Q: Which surface does this nanobody cover on its target, the major sperm protein of Trichuris?

Target: MAAQDEVKTQPDKRFSFNAPYSKDQVYAIRLTDDGPKPVMWTIQSTAPDRIKFSAENGYLPPTESTNVTVTLNPFEFKDGLNDRFNIEWINVPDDGPKAFDMEYMQKCDVIKKKVITIHYNL

Starting nanobody: QVKLQQSGGGLVQPGGSLRLSCAASESITNVEQWGWYRQAPGNQRELVATILGGGIINYADSVKGRFTISRDNAKNTVYLQMNNLEPGDTAVYYCNLELIVTETNIDIYWGQGTQVTVSS

The predicted pose of the binder on its target:
Amino acid sequence: MAAQDEVKTQPDKRFSFNAPYSKDQVYAIRLTDDGPKPVMWTIQSTAPDRIKFSAENGYLPPTESTNVTVTLNPFEFKDGLNDRFNIEWINVPDDGPKAFDMEYMQKCDVIKKKVITIHYNL
Amino acid sequence: QVKLQQSGGGLVQPGGSLRLSCAASESITNVEQWGWYRQAPGNQRELVATILGGGIINYADSVKGRFTISRDNAKNTVYLQMNNLEPGDTAVYYCNLELIVTETNIDIYWGQGTQVTVSS
């Protein structure tokens, strides 16, 4: 097993939104299961009042990808924001669930996490 | 793989005290955060207290002034001293350890849970 992550994202490290912030902006983040086992995943942001996802969780077979739509609602921009996406996942064993299962995921003692920083272009 | 072993919960009267312990199975150095969450029946798991890798300590507003988190590096253990307990503190308490793996990646470890019951 690779000691690294099994979930790759596009973009990899930084996700950008662009001024002006007076209208909805719609983008996507692509999640790929780059490992040999299925993953069950979640995505959250540090700004849930203004950032919405088309799906907040899912299940990815090995080698498959999914696009998650990211919508930024209008808000009063201020300098100094330190927002991020948090993507969490577990590898699903062969005898595990075949779909996303929050209770199963909550019982796992090891969860993988990837942090993507949010940049607000001016 | 790190394992977290919790101890120290139990039943206590309102106003009483308990100390929770969480021991890591090996020495750890690349800590993003180490601390405690709790979950009452029917509720989502919520933050109680954490020590960040740089030593900064965060508490939930509901426990500030009553709970104290500390870490003993020699014993690879984090403690939660809980004073002046209230019935609203009743929950299963989970040790949480987040370790930095790469610039963007973190491994999250959870202990098995320790029941704390505060009953009048």

A: Mainly the target strand from V110 to V115, which carries three lysines, and the nearby loops. The binder's CDR3 loop pairs with that strand through backbone hydrogen bonds. Numbering is sequential along each chain, not by an antibody scheme. All structures and binding effects here are predicted, not measured.

Q: What does N105L do in CDR3?

A: Binder N105 hydrogen-bonds to target D5. The variant ranks lower, so the starting design remains the current lead. Leucine rests against target D5 and K114, which in this setting apparently does not repay the lost hydrogen bond.

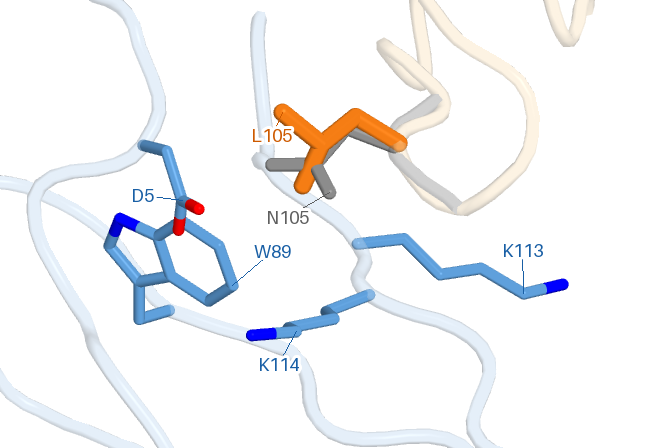
N105L near target D5, W89 and K114, with the old side chain gray, the new one orange and target residues blue. In every panel, a dashed line is a polar contact in that particular model; the text follows the consensus of the predictions, so the two can differ.

Q: What about T104K, I108L and Y109K together?

A: In CDR3, T104 touches target K13 and K114 and pairs with the backbone of V115. Binder I108 lies against target E88, I111 and K113, and binder Y109 against target V110. The variant is far inferior by the score, with no reliable pose. Added lysines may be repelled by this lysine-rich surface, but no single replacement can be blamed.

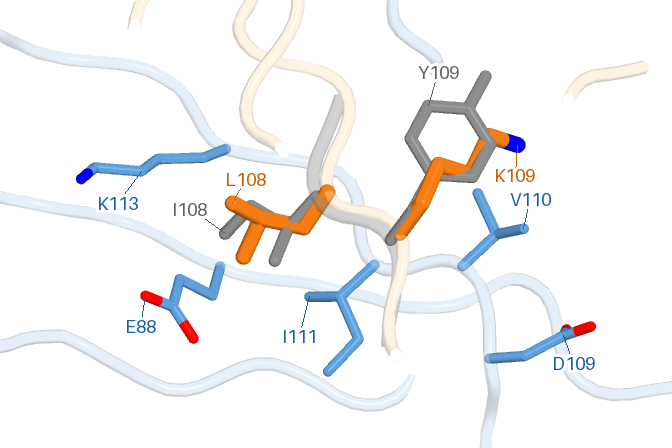
I108L and Y109K laid onto the earlier design's pose, near target E88, V110, I111 and K113.

Q: And E103D with N105G?

A: E103 in CDR3 forms a salt bridge with target K13, while binder N105 bonds to target D5. This pair ranks far lower, and its placement is uncertain. Aspartate has less reach and glycine loosens the backbone, so either might unsettle the loop.

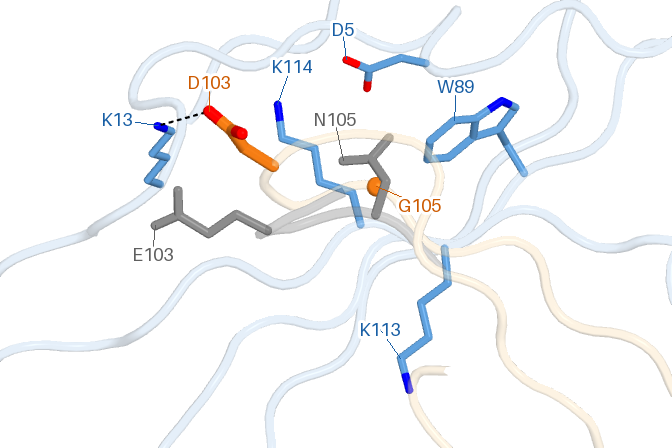
E103D and N105G with target D5, K13 and W89.

Q: How does V101M fare?

A: V101 sits in CDR3 without a lasting target contact. The replacement is predicted to be damaging. Methionine makes no steady contact either, so the contacts do not explain the result.

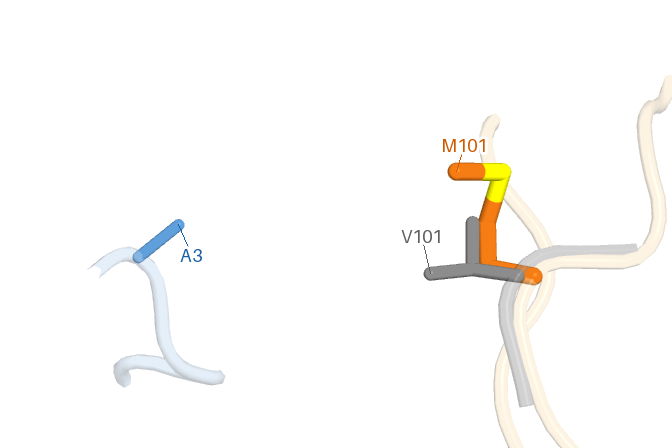
V101M beside target A3.

Q: What happens with T104W, N105H and Y109F?

A: The binder's threonine meets target K13, K114 and V115, its asparagine target D5, and its tyrosine target V110. The variant ranks far below the current lead and cannot be placed with confidence. Larger rings might crowd the paired strands, though their effects are not separated.

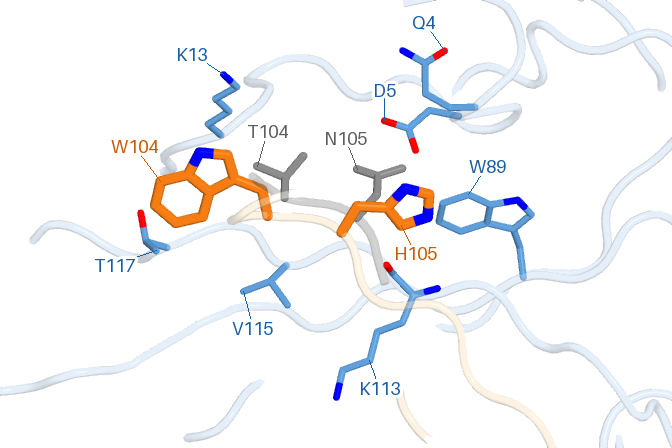
T104W and N105H among target D5, K13, W89 and V115.

Q: And E103Y alone?

A: This replaces the binder glutamate that pairs with target K13. It is predicted to be severely damaging. No dependable pose emerges, but losing the negative charge beside that lysine is a plausible cause, as is the ring's bulk.

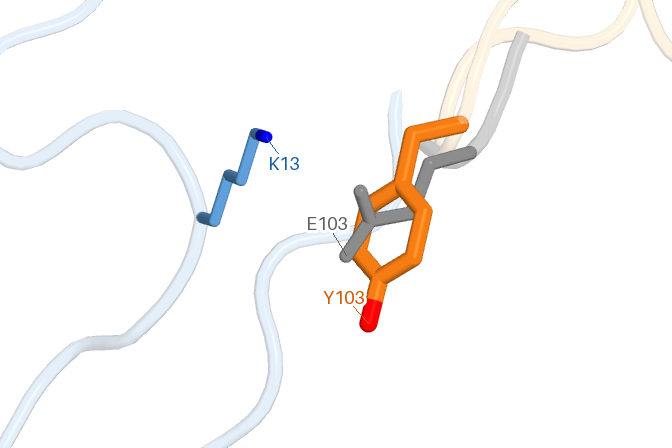
E103Y beside target K13.

Q: What does Y109I do?

A: Binder Y109 leans on target V110. The variant ranks higher and becomes the current lead. Isoleucine only grazes target D109, so new contacts hardly explain the gain. Its branched side chain may favor the extended shape that strand pairing needs.

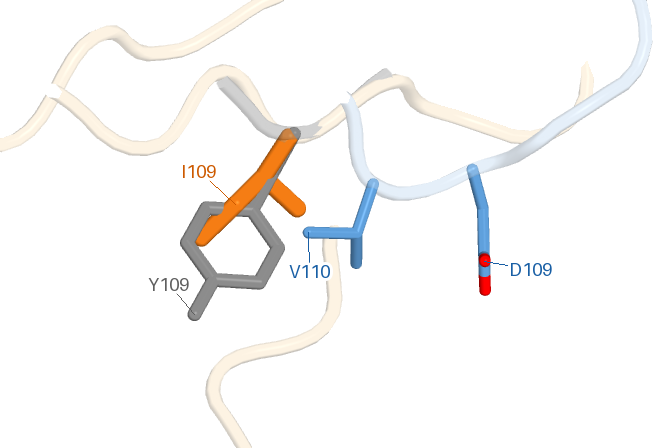
Y109I with target D109 and V110.

Q: How about E98T with N105S?

A: E98 in CDR3 makes a salt bridge to target K113, and binder N105 bonds to target D5. By the score, the variant is greatly inferior. Its pose is unresolved. Removing a lysine's charged partner may be costly, though the serine could contribute too.

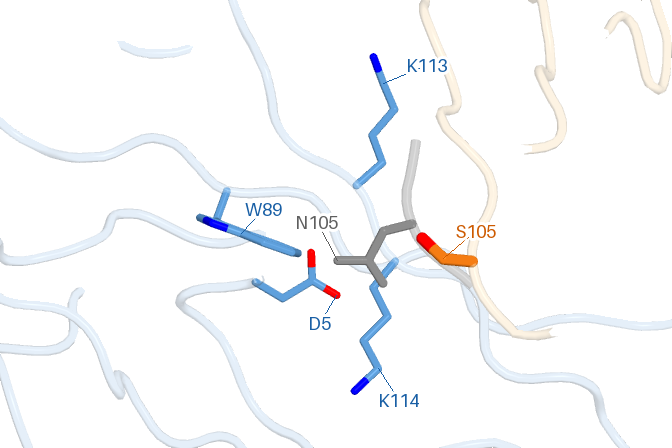
N105S near target D5, W89, K113 and K114.

Q: What comes of D107L?

A: D107 in CDR3 forms a salt bridge with target K112. The replacement is predicted to be tolerated, ranking about level, and is not kept. Leucine touches target V110, while binder R45 loses its hydrogen bond to the backbone of target Q106. Nonpolar contact may roughly offset the polar losses.

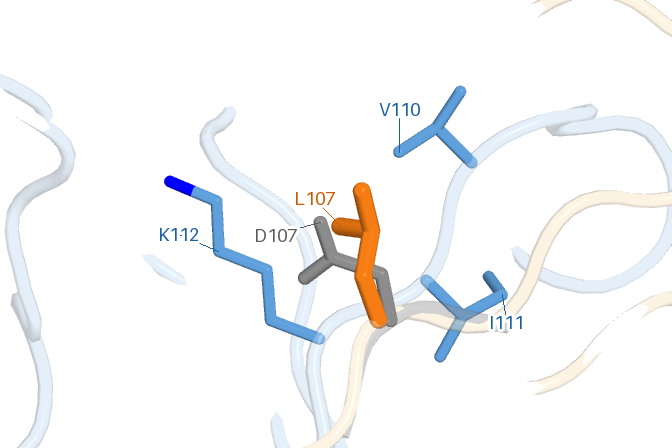
D107L beside target V110, I111 and K112.

Q: And E103D, N105L and D107L together?

A: The old residues bond to target K13, D5 and K112, respectively. The combination is superior by the score, so all three join Y109I in the current lead.

Binder D103 keeps the salt bridge to target K13. Binder L105 nestles against target A3, D5, W89 and K112, and binder L107 against target A3 and K112. Meanwhile, binder R45 loses its bond to target Q106, and binder T104 its contacts with target K114 and V115.

The leucines may compensate by jointly covering one patch, including the hydrocarbon stem of target K112. Since N105L alone ranks lower and D107L alone is level, the benefit seems to depend on neighboring residues.

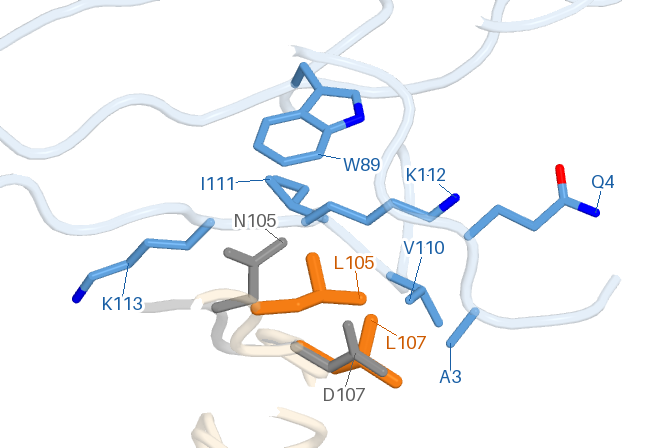
N105L and D107L with target A3, W89, V110 and K112.

Q: What does L107S do from there?

A: Binder L107 covers target A3 and K112. With serine, the design ranks far lower and has no trustworthy pose. A small polar residue probably offers neither leucine's packing nor aspartate's salt bridge.

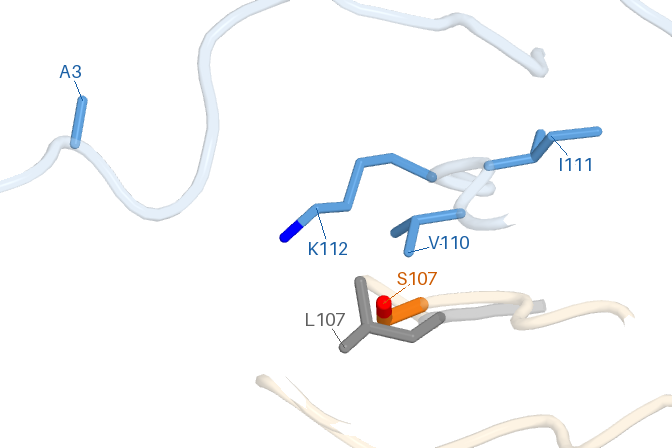
L107S near target A3, V110 and K112.

Q: What about V101L, I106T and L107E?

A: In CDR3, V101 brushes target A3, I106 both packs against and backbone-bonds to target K113, and L107 touches target A3 and K112. The variant is inferior by the score and is set aside.

Binder L101 reaches target A3 and K112, binder E107 touches target V110 and forms a salt bridge with K112, and binder T104 regains its bond to target V115. However, binder T106 keeps only the backbone bond, binder L105 leaves target A3, and binder I108 stops packing against target E88 and I111. The lost packing may outweigh the gains.

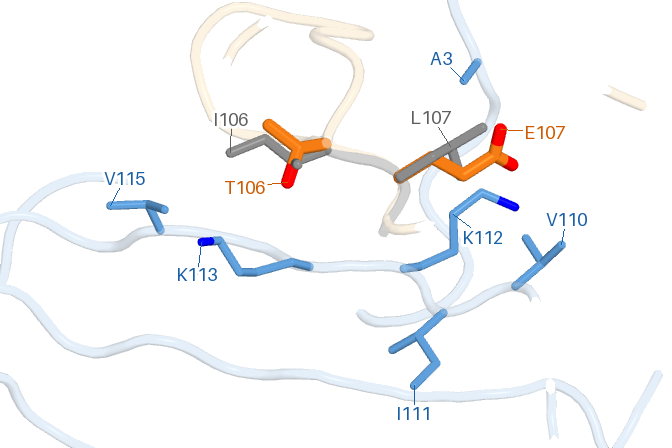
L107E and I106T with target V110, K112 and K113.

Q: How do L52A and L105F fare?

A: L52 in CDR2 has no persistent target contact, while binder L105 touches target A3, D5, W89 and K112. The pair is predicted to be advantageous and is carried into the current lead. Phenylalanine keeps those partners and adds target Q4, and binder T104 recovers its backbone bond to target V115. The broader ring may fill this patch better, though a contribution from L52A cannot be excluded.

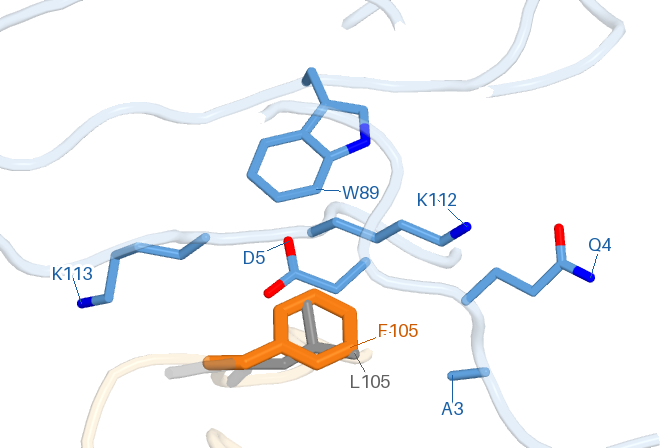
L105F among target A3, Q4, D5, W89 and K112.

Q: And D103N with I108F?

A: Binder D103 pairs with target K13, and binder I108 fits against target E88, I111 and K113. The variant ranks far lower. Asparagine has no steady partner, and phenylalanine retains only the backbone bond to target I111 and contact with K113. Binder L107 gains contact with target K112, but binder E98 loses its salt bridge and binder T104 leaves target K13. Both the missing charge and the bulkier ring could be responsible.

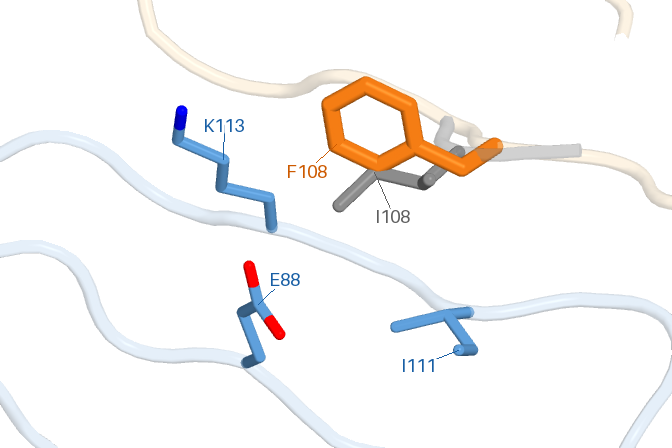
I108F beside target E88, I111 and K113.

Q: What does I108R do alone?

A: Binder I108 has those same three target neighbors, including its backbone partner I111. Arginine is predicted to be highly damaging. It keeps the backbone bond and forms a salt bridge with target E88, and binder L107 gains contact with target K112. Yet the arginine's positive charge lies close to target K113, and that repulsion may outweigh the new bridge.

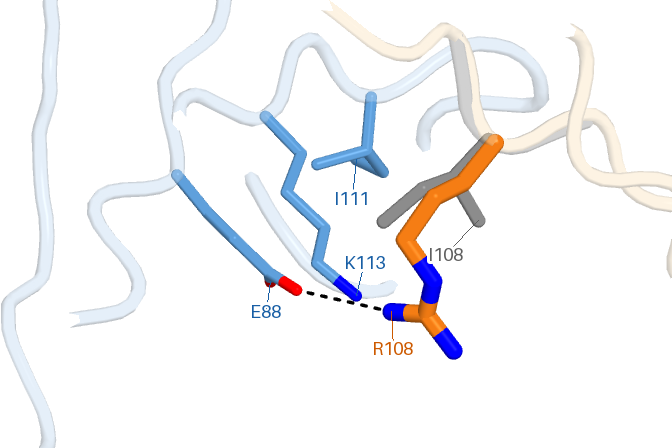
I108R with target E88, I111 and K113.

Q: Which design is best overall?

A: The one carrying L52A, E103D, N105F, D107L and Y109I. It ranks far higher than the start, and its interface is predicted with confidence.

Final nanobody: QVKLQQSGGGLVQPGGSLRLSCAASESITNVEQWGWYRQAPGNQRELVATIAGGGIINYADSVKGRFTISRDNAKNTVYLQMNNLEPGDTAVYYCNLELIVTDTFILIIWGQGTQVTVSS

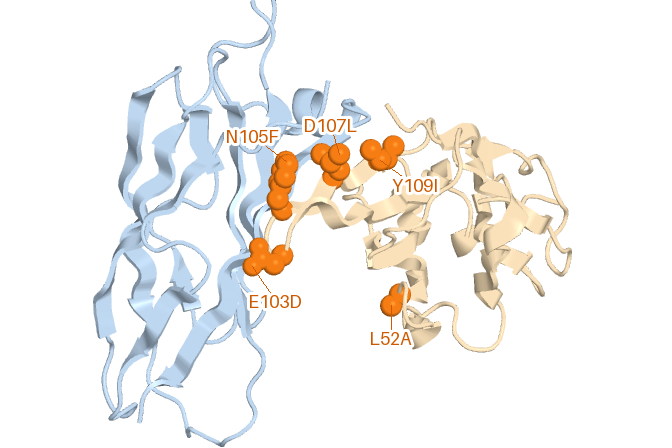
The whole final complex, with the target pale blue, the binder pale orange and side chains that differ from the start as orange spheres.

Q: What does this target want from a binder?

A: The predictions favor an extended CDR3 along the target strand, with binder T104, I106, I108 and framework W110 making backbone bonds to target V115, K113, I111 and D109, respectively. They favor acidic residues at binder 98 and 103, facing target K113 and K13.

Nonpolar side chains supply much of the modelled packing: phenylalanine at binder 105, together with leucine at 107, over the patch around target A3, W89 and K112, and isoleucine at binder 106 and 108. Isoleucine also outranks tyrosine at binder 109, despite little contact.

The predictions disfavor tyrosine at binder 103, serine at 107, arginine at 108 and, for unclear reasons, methionine at 101. More tentatively, they argue against removing the acid at binder 98 or adding positive charge near the target's lysines.